Fitting a small helical binder to a trafficking protein subunit

This site, on a trafficking protein particle complex subunit from flowering plants, poses a mixed chemical problem. Greasy side chains, which favor burial, lie close to acidic and amide groups, which need polar partners once water is displaced. A 90-residue minibinder must accommodate both. All structures and binding effects here are inferred by computation, and none is observed experimentally.

Target sequence: MASTACFIIVSRNDIPIYEAEVGSAVKEEAAHQHQFILHAALDIVQDLAWTTSAMFLKAVDRFNDLVVSVYVTAGHTRLMLLHDSRNEDGIKSFFQEVHELYIKILLNPLYLPGSRITSSHFDTKVRALARKYL

Starting binder: DEEDEELLRELKELRKKAERLLRRIRREAARAEDPEDRRRLENLIQLVEILASAIARAIRNPRARRRRYDFVIRFYRFIRDEFERFRRNQ

Structure prediction before any mutation:
């Protein structure tokens, strides 16, 4: 079970559209720090995207004992996770299922792609998936 | 172009500011006797190292340099403000 798991979704325009601290040992005062670390990793992901077709990037950057993992969708949305999880298969499953939830958001005709995700249902499901897989 | 040259100059200045901030934090970490204080300062040191790498990438690669600059200046200010908060609470 990951003590730290900070998850963000970043649009193709590099705008964060969802953020959640979903680890078992949540420290709210660290949330801004985690978001800066994840945003710094975004530049690394952008450079890698020009040289690889891989969707899942296991370890893009590190901070202390934490690792940044990234899943890049075909639409260039980046799902990013700062974590200490030891379960790589769980991380992949988490990204894949969150991606499926995100696709359902995109199918809502009232949702403008690239805008913030404010659905409490989405948030509840993301947090449940984190407990299941991370 | 001229905007890109200006951004590059500002990035190099920010790199110097980050280097000075790093030295200040390391000095405090070397003096810290409380393990909790030392851990908090070492955390800030790693943040500055991540910032320095981001600045270096922005200097090397002109792609999206304006957006990268806007990010690194906010990141620098965040770390600086966290360090100043630590110092006020001493």
């Amino acid at each position: 079970m990951a003590s730290t798991a900070c998850f963000i979704i970043v649009s193709r325009n590099d705008i964060p559209i969802y953020e959640a601290e979903v680890g078992s040992a949540v420290k709210e005062e660290a949330a801004h720090q985690h978001q800066f670390i994840l945003h710094a990793a975004l530049d690394i992901v952008q450079d890698l995207a020009w040289t690889t077709s891989a969707m899942f990037l296991k370890a893009v950057d590190r901070f202390n004992d934490l690792v940044v993992s990234v899943y890049v969708t075909a639409g260039h949305t980046r799902l990013m996770l700062l974590h200490d999880s030891r379960n790589e298969d769980g991380i992949k499953s988490f990204f894949q299922e969150v991606h499926e939830l995100y696709i359902k958001i995109l199918l809502n005709p009232l949702y403008l792609p690239g805008s913030r995700i404010t659905s409490s249902h989405f948030d509840t499901k993301v947090r449940a998936l984190a407990r299941k897989y991370l | 172009d001229e905007e890109d040259e200006e951004l590059l100059r500002e990035l190099k200045e920010l790199r110097k500011k980050a280097e000075r901030l790093l030295r200040r934090i390391r000095r405090e970490a070397a003096r810290a006797e409380d393990p909790e204080d030392r851990r908090r300062l070492e955390n800030l040191i790693q943040l500055v190292e991540i910032l320095a790498s981001a600045i270096a990438r922005a200097i090397r690669n002109p792609r999206a340099r304006r957006r990268r600059y806007d990010f690194v200046i906010r990141f620098y200010r965040f770390i600086r403000d966290e360090f100043e908060r630590f110092r006020r609470n001493q």

In the starting model, the binder's second helix lays Leu47 and Ile50 against target Ile37 and Phe63, while its Asn43 and Gln46 hydrogen-bond to target Asn64. Its third helix lines up Phe71, Phe75 and Phe78 around target Phe36. Each mutant alters the binder and is built on the best design so far.

With asparagine 43 to methionine, phenylalanine 71 to isoleucine and phenylalanine 75 to valine, the binder is predicted to hold the target far less firmly. No reliable bound arrangement emerges. Losing two rings beside target Phe36 and the amide that bonds to target Asn64 could each contribute.

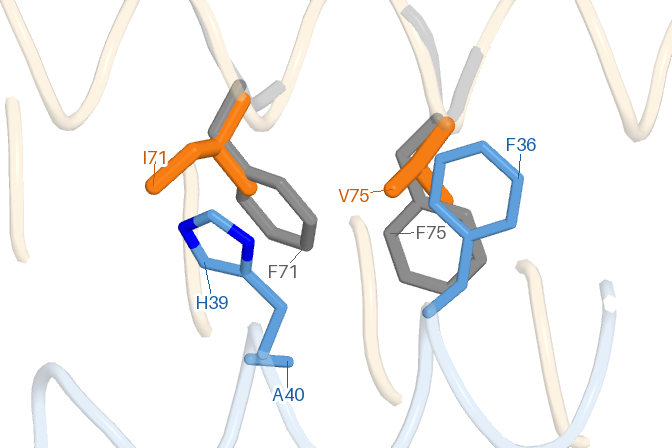
Phenylalanine 71 to isoleucine and phenylalanine 75 to valine, overlaid on the earlier pose near target Phe36, His39 and Ala40, with old side chains gray, new ones orange and target residues blue. These views use one predicted model apiece and draw its polar contacts as dashes; the text counts only contacts that most of the models share.

Introduced together, glutamine 46 to tryptophan and phenylalanine 75 to tyrosine are a large predicted setback. The mutant cannot be placed with confidence. Tryptophan may be too bulky to replace glutamine's hydrogen bonds to target Asn64, while tyrosine brings a hydroxyl toward a nonpolar surface.

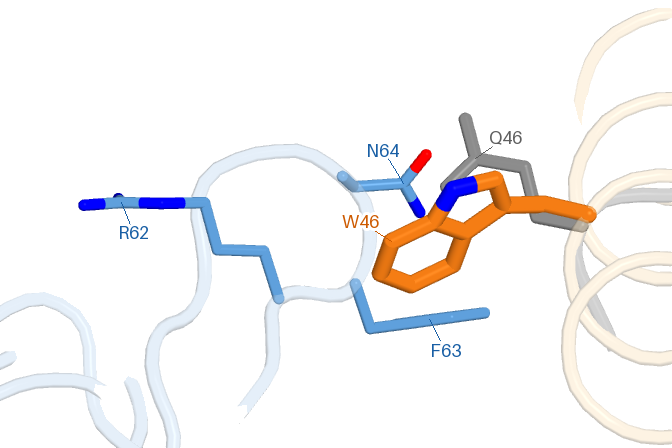
Glutamine 46 to tryptophan, overlaid on the earlier pose near target Arg62, Phe63 and Asn64.

Assuming the binder acquires glutamate 2 to proline, isoleucine 50 to lysine and arginine 68 to glutamine, the complex is predicted to be more stable. Ile50 touched target Ile37 and Phe63. Lys50 keeps Phe63, forms a salt bridge with target Asp61 and hydrogen-bonds to the target's Arg62 backbone. A greasy stem with a charged tip seems suited to this boundary, though the changes are not tested separately. Position 2 stays off the interface. Gln68 gives up salt bridges to target Asp43 and Asp47, while binder Arg57 picks up Asp43. This becomes the best design so far.

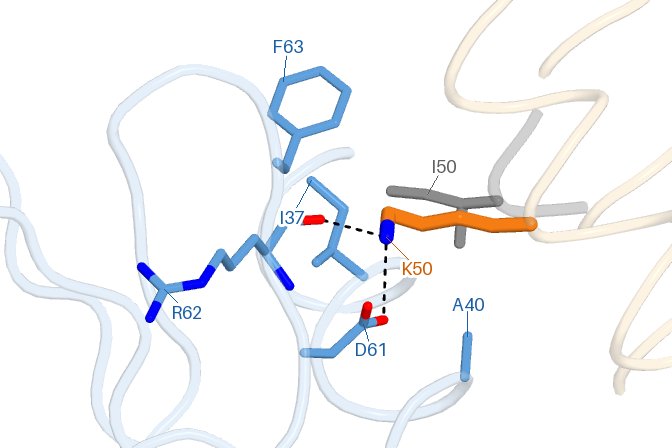
Isoleucine 50 to lysine beside target Ile37, Asp61, Arg62 and Phe63.

For arginine 67 to serine with phenylalanine 75 to tyrosine, the computed call is much worse. The short serine loses arginine's hydrogen bond to the target's Asn13 backbone. Tyr75 still meets target Phe36, but binder Phe71 loses target Ala40, suggesting disturbed packing.

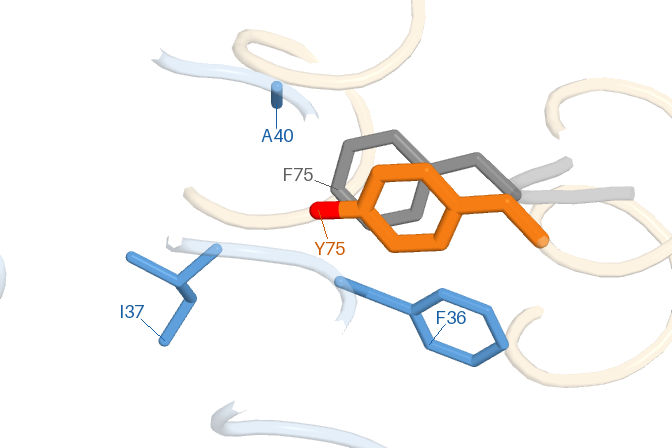
Phenylalanine 75 to tyrosine near target Phe36, Ile37 and Ala40.

One would expect the mutant with leucine 47 to threonine and arginine 57 to lysine to bind more weakly. Threonine trades leucine's packing on target Gln33, Ile37 and Phe63 for a hydrogen bond to Gln33. Lysine loses arginine's salt bridge to target Asp43 and its bond to the target's Ala40 backbone. The binder's hydrogen bonds to target Asn64 also disappear.

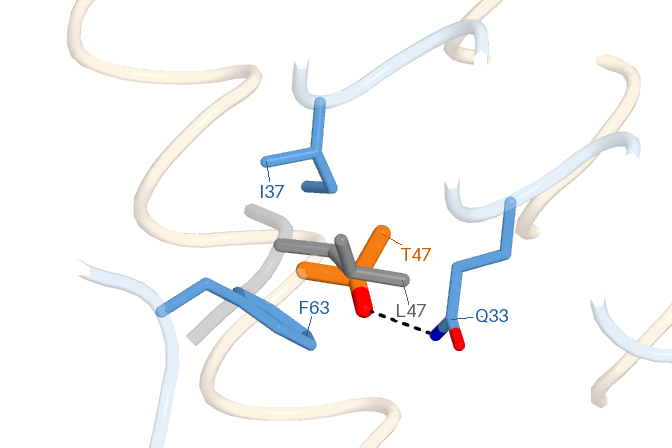
Leucine 47 to threonine among target Gln33, Ile37 and Phe63.

Relative to the best design so far, the mutant with glutamine 46 to tyrosine and leucine 47 to isoleucine is predicted to bind far worse. The model yields no trustworthy complex. Tyrosine removes the amide facing target Asn64, and isoleucine branches closer to the backbone than leucine, so either could spoil the fit.

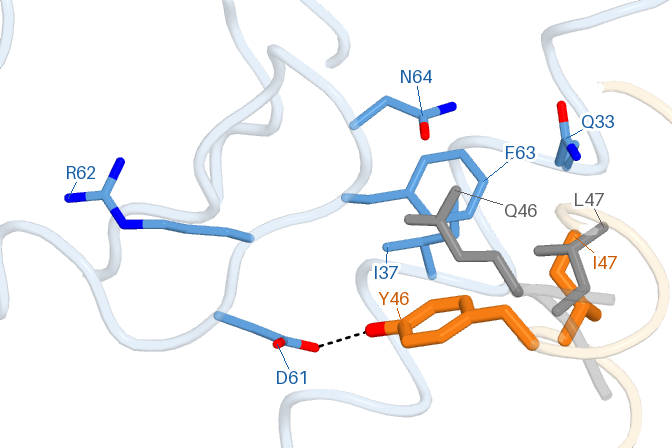
Glutamine 46 to tyrosine and leucine 47 to isoleucine near target Gln33, Ile37, Phe63 and Asn64.

With leucine 47 to phenylalanine and arginine 67 to histidine, the modelled hold is much weaker. Phe47 touches the same target residues as leucine, while His67 exchanges the bond to target Asn13 for contact with target Ile15. Binder Phe78 loses target His32, perhaps because the larger residue at 47 shifts the helices.

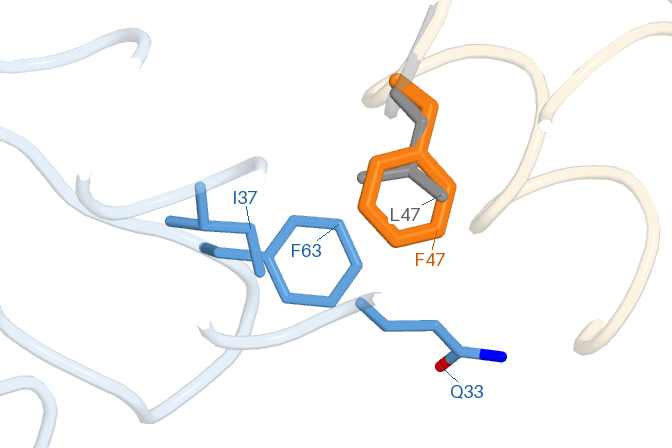
Leucine 47 to phenylalanine among target Gln33, Ile37 and Phe63.

Introducing leucine 47 to isoleucine and phenylalanine 71 to glutamate is a severe setback for predicted binding. The binder's placement is left uncertain. Glutamate puts a charge where a ring covered target Phe36, His39 and Ala40, which is plausibly costly, though isoleucine may share the blame.

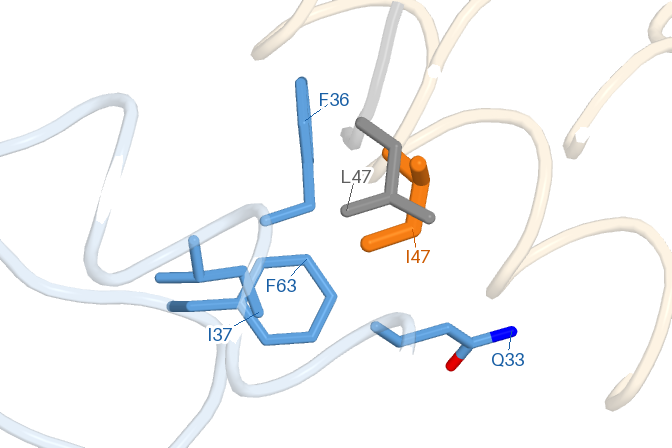
Leucine 47 to isoleucine near target Gln33, Phe36, Ile37 and Phe63.

If the binder acquires lysine 12 to arginine, phenylalanine 78 to threonine and arginine 85 to glutamate, the modelled complex is far less stable. Positions 12 and 85 make no lasting target contact before or after. The likeliest cause is the small Thr78, which abandons target His32, Gln33 and Phe36. Binder Arg74 also leaves Phe36.

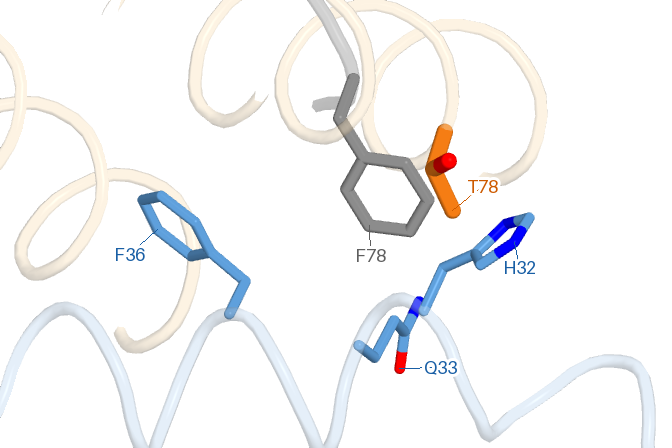
Phenylalanine 78 to threonine near target His32, Gln33 and Phe36.

For glutamine 46 to asparagine with phenylalanine 71 to histidine, the prediction is much worse. The shorter amide still bonds to target Asn64 but misses its backbone. The smaller, more polar ring keeps target Phe36 and His39 but loses Ala40. Even similar side chains may lack the necessary reach.

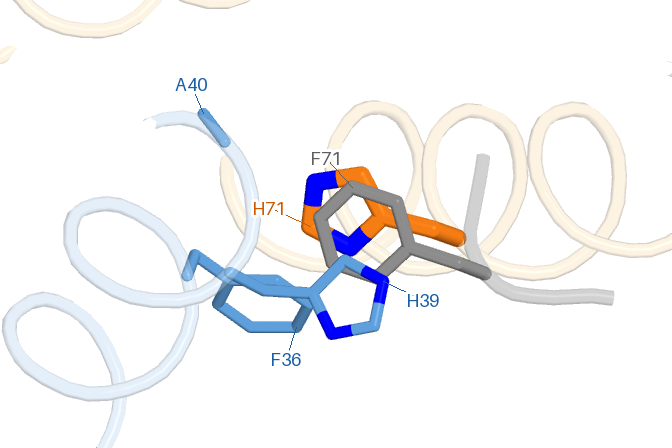
Phenylalanine 71 to histidine beside target Phe36, His39 and Ala40.

One would expect alanine 54 to arginine with phenylalanine 78 to tryptophan to bind less tightly. Where alanine only grazed target Asp43, arginine forms a salt bridge and also touches target Ala40. Trp78 keeps phenylalanine's partners. The contacts do not explain the loss, though added bulk might.

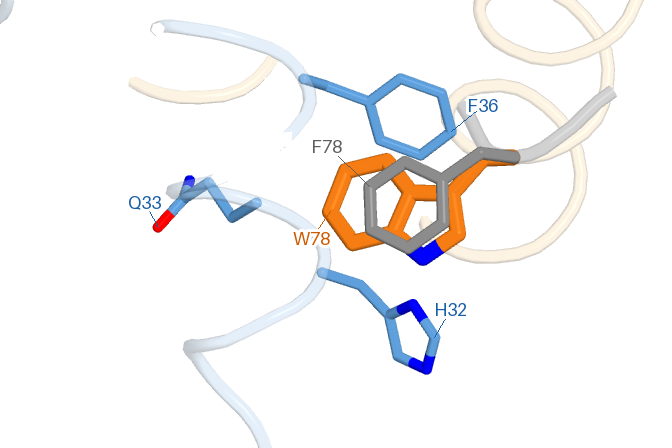
Phenylalanine 78 to tryptophan beside target His32, Gln33 and Phe36.

Compared with the best design so far, the mutant with arginine 57 to tyrosine and phenylalanine 75 to methionine is predicted to bind worse. Tyr57 rests on target Asp43 and Gln46 without arginine's salt bridge or backbone hydrogen bond. Met75 still touches target Phe36, but a flexible chain may cover it less well than a ring.

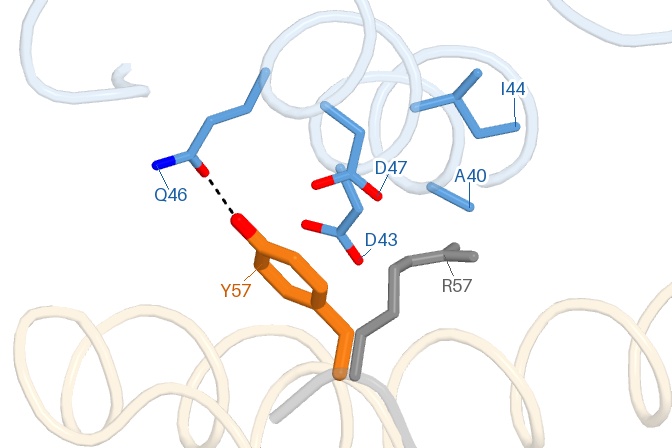
Arginine 57 to tyrosine near target Ala40, Asp43, Gln46 and Asp47.

With alanine 54 to glutamine and phenylalanine 75 to leucine, the binder is predicted to grip far less firmly. Gln54 gains a hydrogen bond to the target's Ala40 backbone, and Leu75 stays on target Phe36. However, binder Gln46 loses its bonds to target Asn64, and binder Lys50 its bond to target Arg62. A local gain may be displacing the helix.

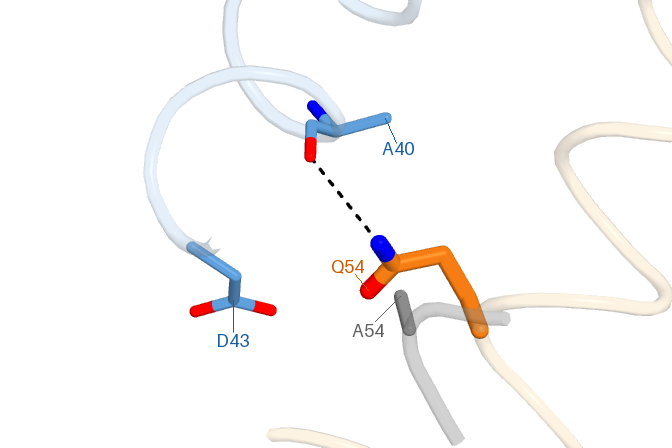
Alanine 54 to glutamine beside target Ala40 and Asp43.

Introduced into this binder, glutamine 46 to methionine and phenylalanine 78 to tyrosine are a major computed setback. Tyr78 retains the old ring's contacts. Met46 lies against target Phe63 and Asn64 but lacks glutamine's hydrogen bonds, and binder Asn43 lets go of Asn64 too, possibly leaving that polar residue unsatisfied.

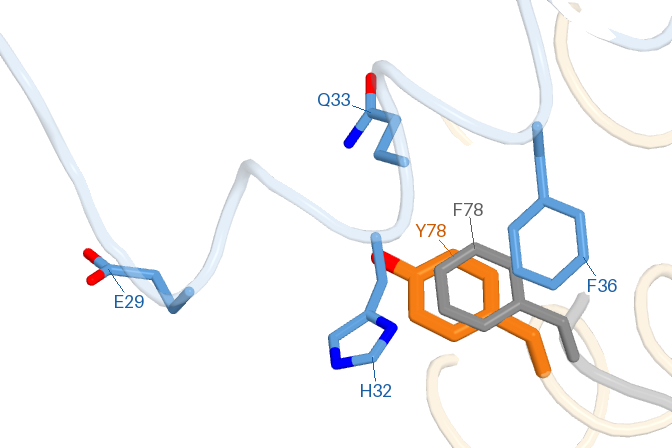
Phenylalanine 78 to tyrosine near target Glu29, His32, Gln33 and Phe36.

Assuming arginine 57 to asparagine, arginine 67 to serine and phenylalanine 71 to asparagine, the predicted complex is much less stable. No dependable binding geometry appears. Short polar groups replace two long, charged side chains and a central ring, probably removing several supports at once.

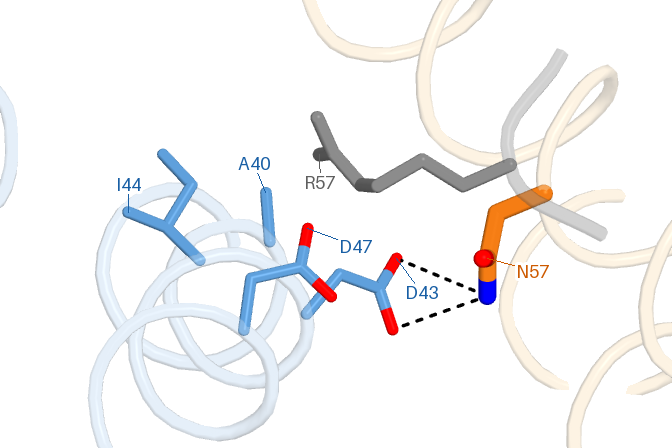
Arginine 57 to asparagine near target Ala40, Asp43, Ile44 and Asp47.

For serine 53 to arginine with asparagine 61 to aspartate, the computed call is better. Neither old residue holds the target steadily. Arg53 bridges target Asp43 and Asp61, hydrogen-bonds to the target's Ala40 backbone and lies against target Ile44, while binder Arg57 moves its salt bridge to target Asp47. The binder's new loop residue, Asp61, only brushes target Gln46, so the arginine is the likelier contributor. Both changes are carried forward.

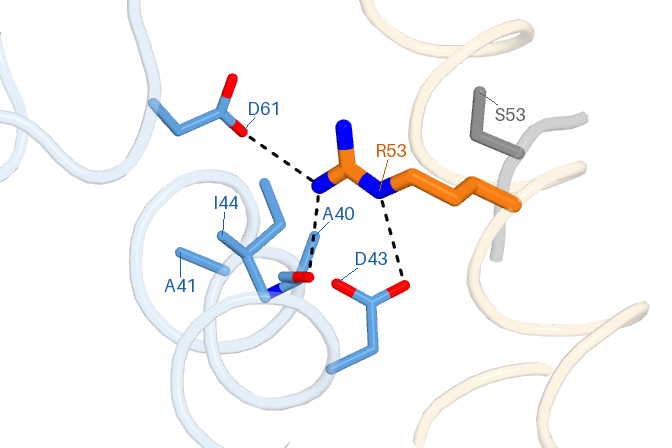
Serine 53 to arginine among target Ala40, Asp43, Ile44 and Asp61.

One would expect alanine 54 to valine with alanine 64 to phenylalanine to bind more tightly. Val54 packs against target Ala40, apparently filling space without the length of arginine or glutamine. Phe64 reaches target Asp43, where alanine made no steady contact. Binder Asp61 and Arg67 also gain hydrogen bonds to target Gln46. The credit cannot be divided, and both changes are kept.

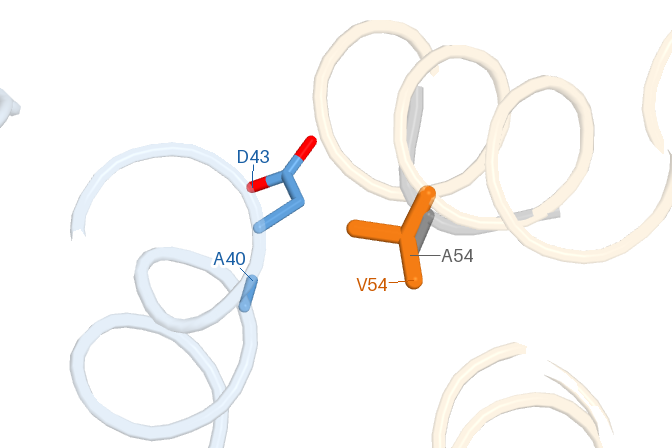
Alanine 54 to valine beside target Ala40 and Asp43.

That mutant is the best overall, with a confidently modelled interface and much stronger predicted binding than the start.

Final binder: DPEDEELLRELKELRKKAERLLRRIRREAARAEDPEDRRRLENLIQLVEKLARVIARAIRDPRFRRRQYDFVIRFYRFIRDEFERFRRNQ

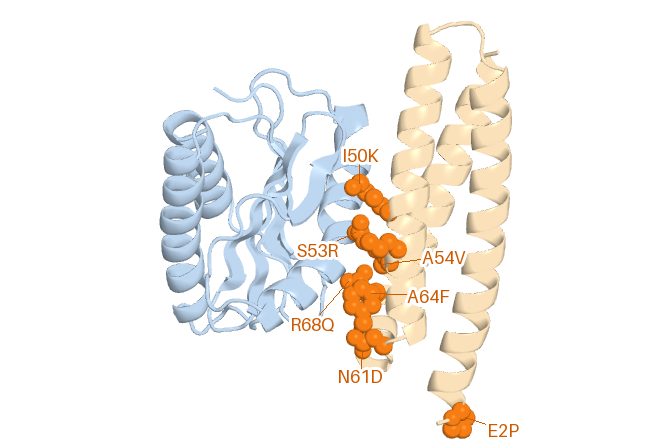
The final complex, with the target pale blue, the binder pale orange and side chains that differ from the start shown as orange spheres.

Because every mutant combines changes, lessons about single positions remain inferences. The predictions favor a nonpolar core, with binder Phe71, Phe75 and Phe78 around target Phe36, Leu47 against target Ile37 and Phe63, and a compact valine at 54 on target Ala40. At the edges, they favor binder amides at 43 and 46 for target Asn64, and long positive side chains at 50, 53, 57 and 67 for target Asp61, Asp43, Asp47 and Asp14. They argue against replacing the core phenylalanines, reshaping binder Leu47 or Gln46, shortening those arginines, or putting a long side chain at 54, even when the change offers a new polar contact.